Designing a minibinder for a DUF35 domain-containing protein

The target is a DUF35 domain-containing protein from Pseudomonadota, possibly a single domain of it. Its site lies mostly on strands, which the 63-residue binder meets with its first helix and first two strands.

Target sequence: MATDTRFDGPGPDAQYLQALQERRLMLQHCEDCAAVRFPPALVCRACGSPRLQWRASPGLGSVYSLTTVRDRAGDYNVALVDLEGGARMMSRVEDVAPDAVRIGQRVRARIVAGEEPFVVFAPAEGDAP

Starting binder: SRFRREHAAFYLLELVLEQLGAKDPTIDAWREGDKTIFKATTDKGQVVIVIADDKGLQLIIKN

This is the structural model for those sequences.
Amino acid sequence: MATDTRFDGPGPDAQYLQALQERRLMLQHCEDCAAVRFPPALVCRACGSPRLQWRASPGLGSVYSLTTVRDRAGDYNVALVDLEGGARMMSRVEDVAPDAVRIGQRVRARIVAGEEPFVVFAPAEGDAP
Amino acid sequence: SRFRREHAAFYLLELVLEQLGAKDPTIDAWREGDKTIFKATTDKGQVVIVIADDKGLQLIIKN
């Protein structure tokens, strides 16, 4: 722990964002227990290992849970998406009618570009109504 | 950020509902001023509320 170099250079949040700027969805995979982690961290929450390796994700997943937030400026959803290969991401589902999204619906990550990029999800091919 | 706090709040709500063994809970969510409120009512009448604002998250459970 004292001799590892995790703290040299950009932190895990910065590394994640840099990958998004390059249009890559990168997730941390624990070398010791194989858990896949999101959000980025310094150690594996499942086993405590500092040996987290970045690997690309195709961004395919399914909606684990979601709800609509009522807002005077316009309603939106908050979703939890389980990715194939592991990890649960917090995001929202776009390109769908607000009441058409279902638990279990197949979705694919889309990276929204900008100075602070982020991931949203949209229906995957074959799951469109 | 607000986006991150709202998502953390919803994640926390879902964890609590799983721990309570809730089946098909009714979830309502809305903005109130600078707060985002998530409220779930379980099939046993329990109420779980998570409030997200600029100070963090607040969890309230009523039986």

Every structure and binding effect here is a computed estimate, presumably reasonable but never measured. Residues named with numbers up to 63 are the binder's, and the rest are the target's. Each mutant is compared with the parent sequence, the best design so far, which changes only when swaps are carried forward.

1. Binder Asp28, on the first strand, forms a salt bridge with target Arg70. Is D28E predicted to strengthen or weaken binding? Prediction: Neither; binding stays about the same. Glu28 finds no steady partner, while binder Phe3 gains contact with target Arg92. The bridge seems dispensable.

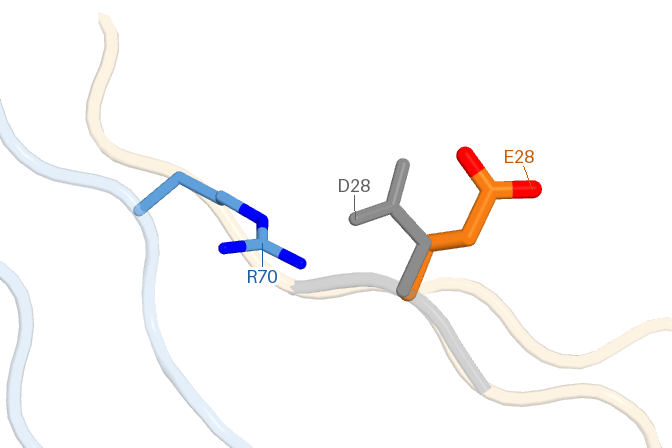
D28E beside target Arg70, with the old side chain gray, the new one orange and the target blue. Here and below, any dashes link polar atoms that lie close in one sampled model; a bond that most other predictions lack is treated as absent in the text.

2. Helix residue Arg2 pairs with target Asp71 and hydrogen-bonds to Tyr76. Strand residue Ala29 touches target Val69 and bonds backbone to backbone with Arg70. Would R2W with A29M be worth keeping? Prediction: No, binding declines. The binder repositions, putting Trp2 on target Phe118 and Met29 around Val78 and Leu80. Lost polar links or added bulk could be responsible.

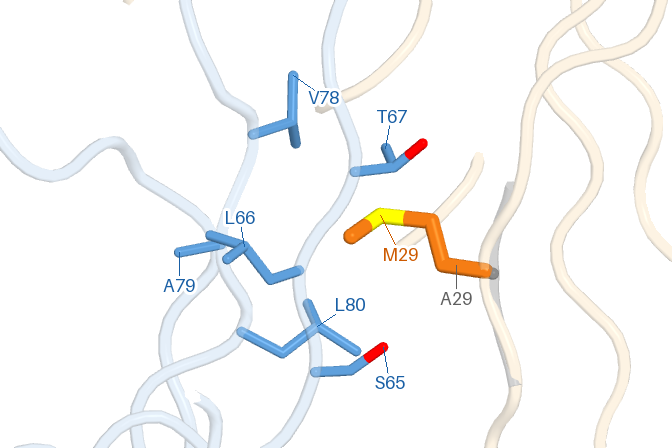
A29M near target Thr67, Val78 and Leu80, with the old binder laid onto the new pose.

3. Helix residue Phe10 covers target Ser65 to Thr67 and Val78 to Leu80. Is F10Y an upgrade? Prediction: No, more of a sidegrade. Tyr10 retains most of the packing and hydrogen-bonds to Ser65 and the Leu66 backbone. Those bonds may only repay the cost of taking its hydroxyl out of water.

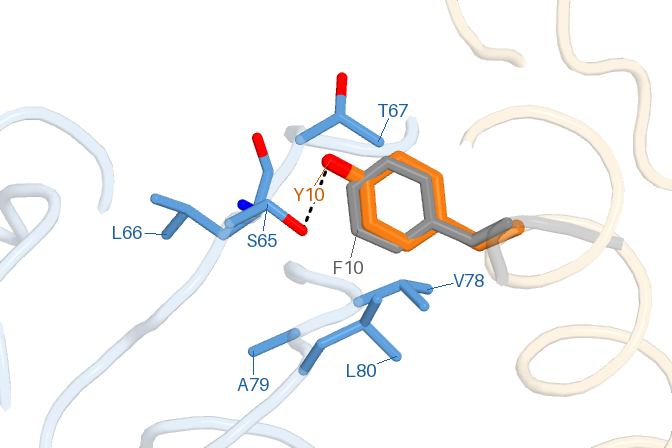
F10Y among target Ser65, Leu66, Val78 and Leu80.

4. Helix residue Phe3 only grazes target Ser91. Should F3R strengthen or weaken binding? Prediction: Strengthen it, and the swap is carried forward. Arg3 rests against target Phe118, despite the like charge of nearby Arg92. Binder Arg4 gains a salt bridge with target Glu116, while His7 loses its bond to the Ser91 backbone. A largely exposed position may suit arginine better than a hydrophobic ring.

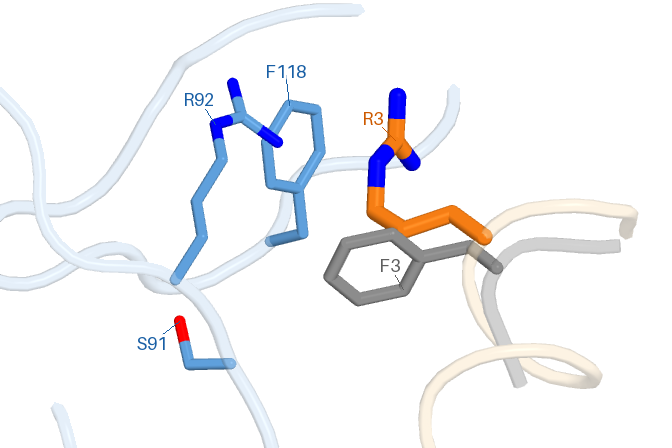
F3R near target Ser91, Arg92 and Phe118.

5. Helix residue Glu6 hydrogen-bonds to target Tyr76. On the strand, Asp28 brushes target Arg70, while Ala29 and Arg31 pair with its backbone. Would E6K, D28V, A29L and R31L be worth adopting? Prediction: No, binding declines sharply. In a different pose, Lys6 meets target Met90, Leu29 reaches the Val78 and Leu80 patch, and Leu31 touches Val69. Losing the backbone pairing probably contributes.

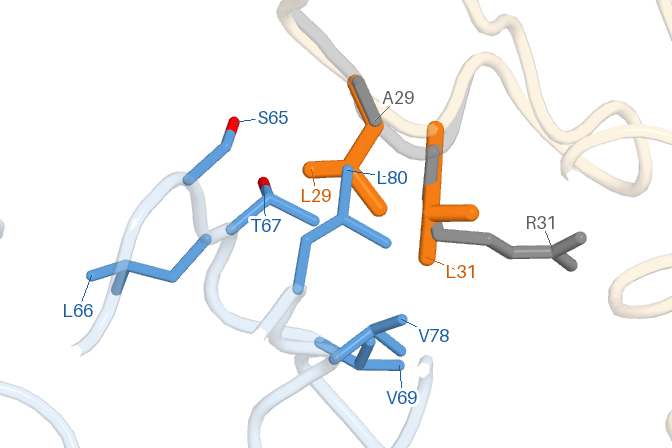
A29L and R31L near target Val69, Val78 and Leu80, with the old binder laid onto the new pose.

6. Helix residue Glu14 hydrogen-bonds to target Ser65 and touches Leu80, and strand residue Ile27 rests on Thr67. Is E14Q with I27V an upgrade? Prediction: No, binding holds about level. Gln14 keeps only Leu80, Val27 still meets Thr67, and binder Arg3 is no longer close to target Arg92. The Ser65 bond appears nonessential here.

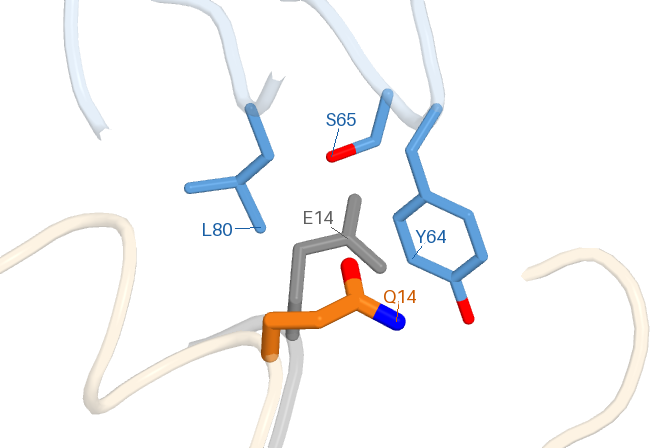
E14Q near target Tyr64, Ser65 and Leu80.

7. Binder Ala29 sits against target Val69 and pairs with the Arg70 backbone. Is A29W expected to strengthen or weaken binding? Prediction: Weaken it greatly. No reliable bound arrangement emerges. This lone swap suggests that an indole ring cannot fit where the two backbones meet.

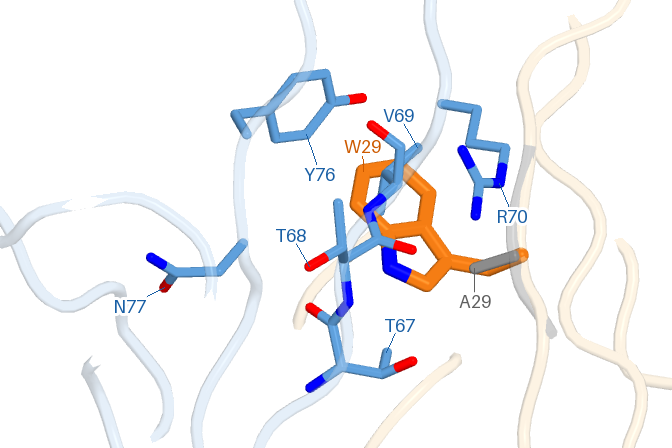
A29W near target Val69, Arg70 and Tyr76, with the mutant laid onto the earlier pose.

8. Binder Ile27 leans on target Thr67. Would I27F be worth keeping? Prediction: Not especially; binding barely changes. Phe27 touches the same threonine, so the larger side chain apparently finds nothing more to grip.

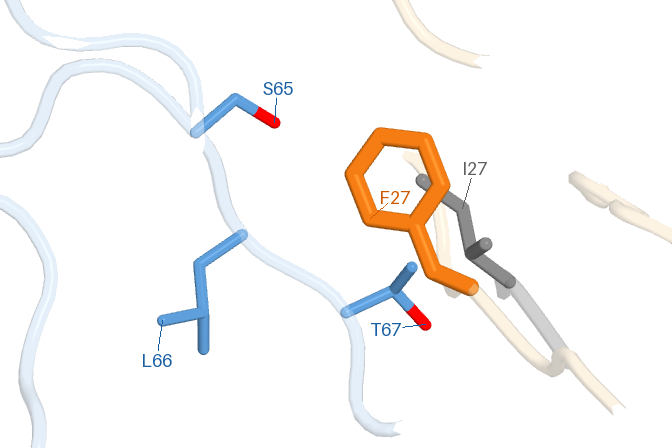
I27F beside target Ser65, Leu66 and Thr67.

9. Binder Glu6 and Glu14 hydrogen-bond to target Tyr76 and Ser65 respectively, Phe10 covers the Val78 patch, and Arg31 pairs with the Arg70 backbone. Are E6K, F10Y, E14A and R31L together an upgrade? Prediction: No, a large downgrade. The binder cannot be placed reliably. F10Y was tolerated alone, so suspicion falls on the others, including the E6K and R31L shared with mutant 5.

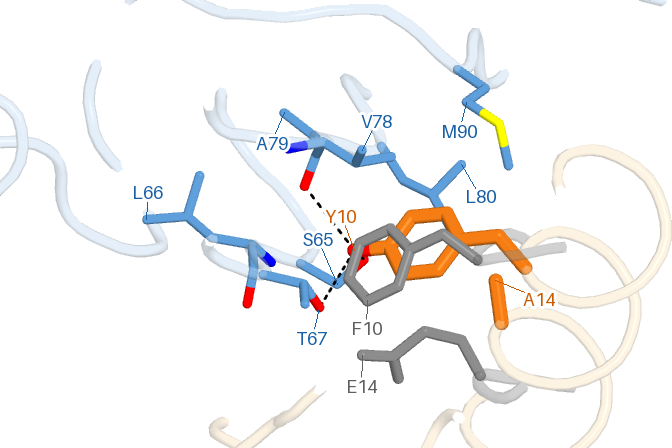
F10Y and E14A near target Ser65, Val78, Leu80 and Met90.

10. Binder Ser1 has no steady partner, Arg3 touches target Phe118, helix residue Tyr11 covers Leu80 and Met90, and strand residue Trp30 lies against Arg70. Should S1G, R3E, Y11L and W30R strengthen or weaken binding? Prediction: Weaken it. Glu3 forms a salt bridge with target Arg92, but Leu11 loses Met90 and Arg30 brings positive charge against Arg70. Binder Arg2 and Arg4 also lose their bridges. These costs plausibly outweigh the new charge pair.

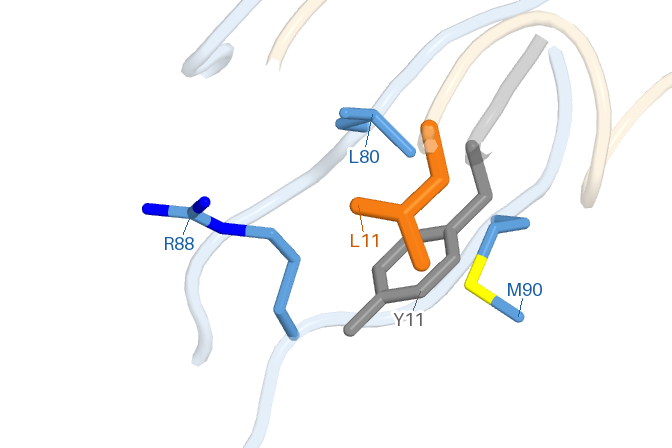
Y11L near target Leu80, Arg88 and Met90.

11. Binder Arg3 meets target Phe118, Phe10 covers the Val78 patch, helix residue Glu18 skims Tyr64, and Arg31 contacts Arg70 and Asp71. Would R3N, F10H, E18D and R31Y be worth adopting? Prediction: No, binding falls steeply. With no dependable pose, contacts cannot explain why, though polar histidine may suit the largely hydrophobic patch poorly.

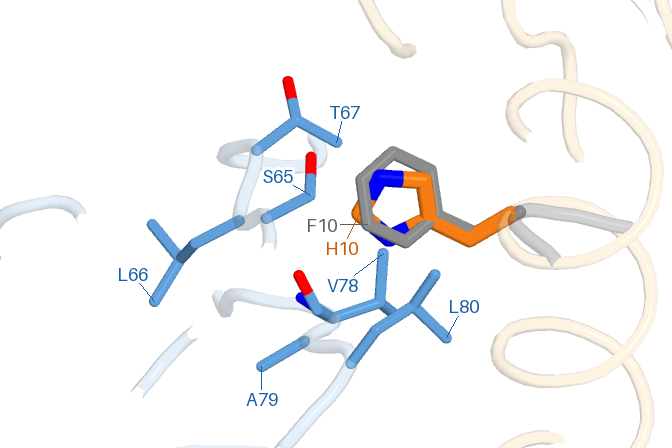
F10H near target Leu66, Val78 and Leu80, with the mutant laid onto the earlier pose.

12. Helix residue His7 touches target Met90 and Ser91, and Asp28 grazes Arg70. Is H7Y with D28E an upgrade? Prediction: Yes, an upgrade, and both swaps are carried forward. Tyr7 adds contact with target Val78 and a hydrogen bond to Arg92, while Glu28 has no steady partner. Binder Arg3 shifts from Phe118 to Tyr76, and Arg4 loses its bridge. Since D28E alone changed little earlier, the larger ring probably supplies the gain.

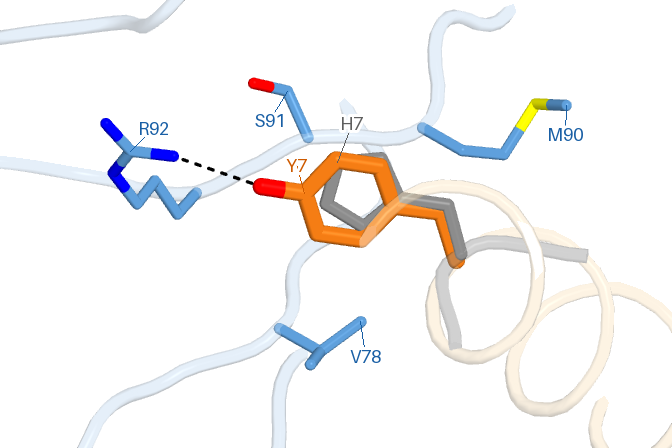
H7Y among target Val78, Met90, Ser91 and Arg92.

13. Val47, on the binder's third strand, makes no lasting target contact. Should V47I strengthen or weaken binding? Prediction: Neither. Ile47 likewise stays off the interface, and binder Tyr11 loses contact with target Arg88 at little apparent cost.

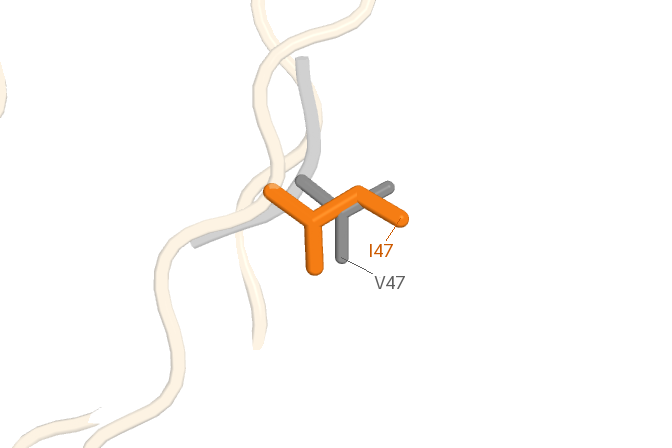
V47I, with no target residue near enough to draw.

14. Binder Phe10 covers the Val78 patch, Glu18 now bonds with target Tyr64 and Arg88, Ile27 touches Thr67, and Ala29 meets Val69. Would F10V, E18D, I27V and A29S be worth keeping? Prediction: No, binding drops a long way. Val10 reaches only Val78 and Leu80, Asp18 loses both partners, and Val27 scarcely meets Thr67. Ser29 retains the backbone pairing and hydrogen-bonds to Thr67, so the shortened side chains seem the likelier cause.

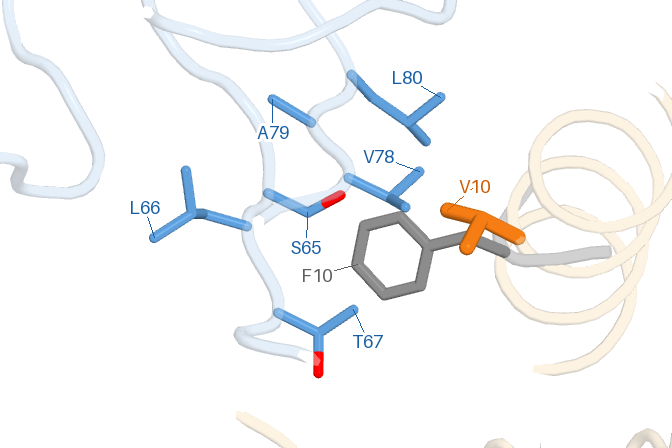
F10V near target Thr67, Val78 and Leu80.

15. Binder Glu14 contacts target Ser65 and Leu80, while Val47 and loop residues Gly21 and Asp54 have no steady target partners. Are E14N, G21K, V47I and D54K an upgrade? Prediction: Yes, and all four enter the parent sequence. Asn14 keeps the Ser65 bond and Leu80 contact and adds Tyr64. Binder Ile27 gains a backbone hydrogen bond to Thr67, while Tyr7 loses its bond to Arg92. The other new residues stay off the interface. Better fit or altered overall charge may help, but no single swap can be credited.

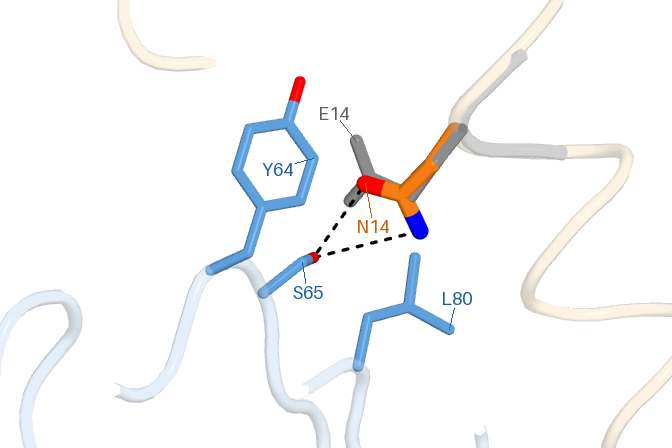
E14N near target Tyr64, Ser65 and Leu80.

16. Binder Arg3 lies near target Arg92, Ile27 bonds to Thr67, Glu28 brushes it, and Arg31 contacts Arg70 and Asp71. Should R3K, I27M, E28R and R31L strengthen or weaken binding? Prediction: Weaken it. Leu31 preserves the backbone pairing, but Met27 loses the Thr67 bond. Binder Arg2 releases target Asp71 and Tyr76, and Trp30 leaves Arg70. The cost may be spread across these losses.

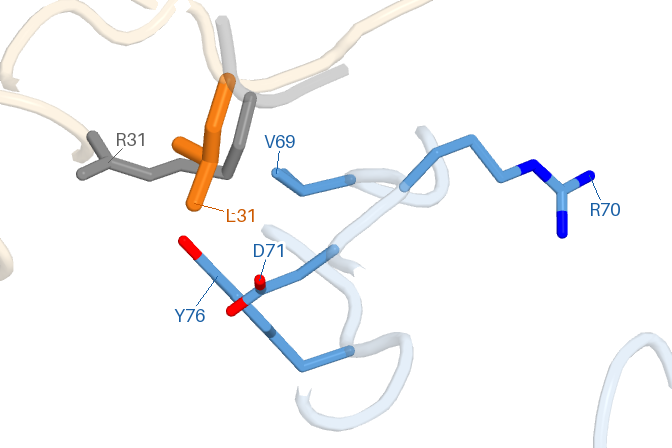
R31L near target Val69, Arg70, Asp71 and Tyr76.

17. Binder Glu6 bonds to target Tyr76, Phe10 covers the Val78 patch, Asn14 bonds to Ser65, and Ala29 touches Val69. Would E6I, F10P, N14T and A29S be worth adopting? Prediction: No, binding declines severely. No trustworthy pose is found. Proline removes the aromatic ring and may disrupt the helix, although its effect is not isolated.

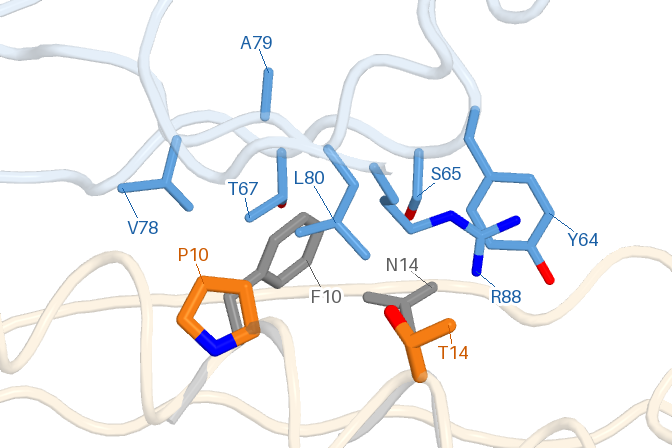
F10P and N14T near target Tyr64, Ser65, Val78 and Leu80, with the mutant laid onto the earlier pose.

18. Binder Tyr7 covers target Val78, Met90 and Ser91, and Asn14 contacts Tyr64, Ser65 and Leu80. Is Y7D with N14Q an upgrade? Prediction: No, a downgrade. Asp7 and binder Glu6 form salt bridges with target Arg92, but Asp7 loses Val78 and Ser91, Gln14 loses Tyr64, and Ile27 loses its backbone bond. Close fit seems to matter more here than charge pairing.

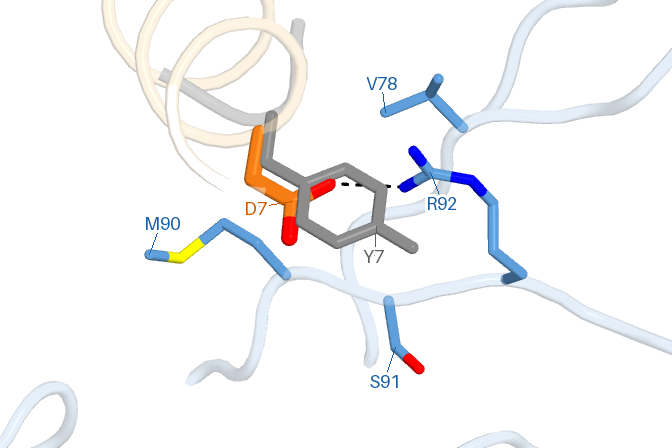
Y7D among target Val78, Met90, Ser91 and Arg92.

19. Binder Phe10 covers the Val78 patch, Ala29 and Trp30 rest on target Val69 and Arg70, and loop residue Asp43 has no steady partner. Should F10L, A29Q, W30R and D43E strengthen or weaken binding? Prediction: Weaken it greatly. The pose changes, with Leu10 on target Val78 and Met90, Gln29 reaching Asp71 and Tyr76, and Arg30 disengaged. Losing both aromatic side chains while enlarging position 29 may displace the binder.

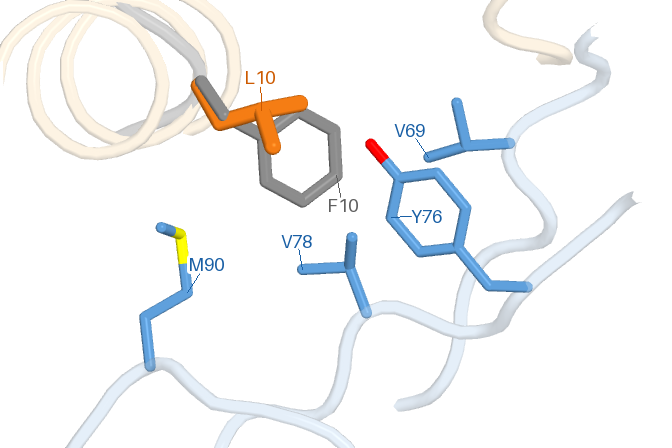
F10L near target Val78 and Met90, with the old binder laid onto the new pose.

The best design is mutant 15, which carries F3R, H7Y, E14N, G21K, D28E, V47I and D54K. It is predicted to bind far better than the start, with a confidently modelled interface.

Final binder: SRRRREYAAFYLLNLVLEQLKAKDPTIEAWREGDKTIFKATTDKGQIVIVIADKKGLQLIIKN

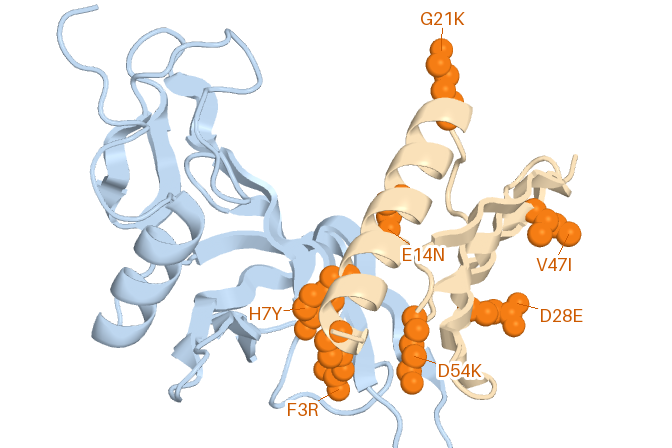
The final complex, with the target pale blue, the binder pale orange and side chains that differ from the start as orange spheres.

The predictions favor a helix that lays aromatic rings across target Val78, Leu80 and Met90: tyrosine at binder position 7, phenylalanine or tyrosine at 10, and probably tyrosine at 11. Alongside it, they favor a strand whose backbone bonds to target Thr67 and Arg70 through positions 27, 29 and 31. Position 27 accepts several hydrophobic side chains, whereas 29 fares best as small alanine. Binder Trp30 rests on Arg70, and the untested Phe38 covers Thr67, Val69 and Val78.

Around this core, the favored design keeps polar partners: binder Arg2 for target Asp71, Glu6 for Tyr76, Asn14 for Ser65, and Glu18 for Tyr64 and Arg88. Arginine also beats phenylalanine at position 3. The predictions argue against bulk at 29 and, less certainly because the swaps came in groups, against shrinking position 10, replacing Glu6, Trp30 or Arg31, or trading ring packing for salt bridges to target Arg92.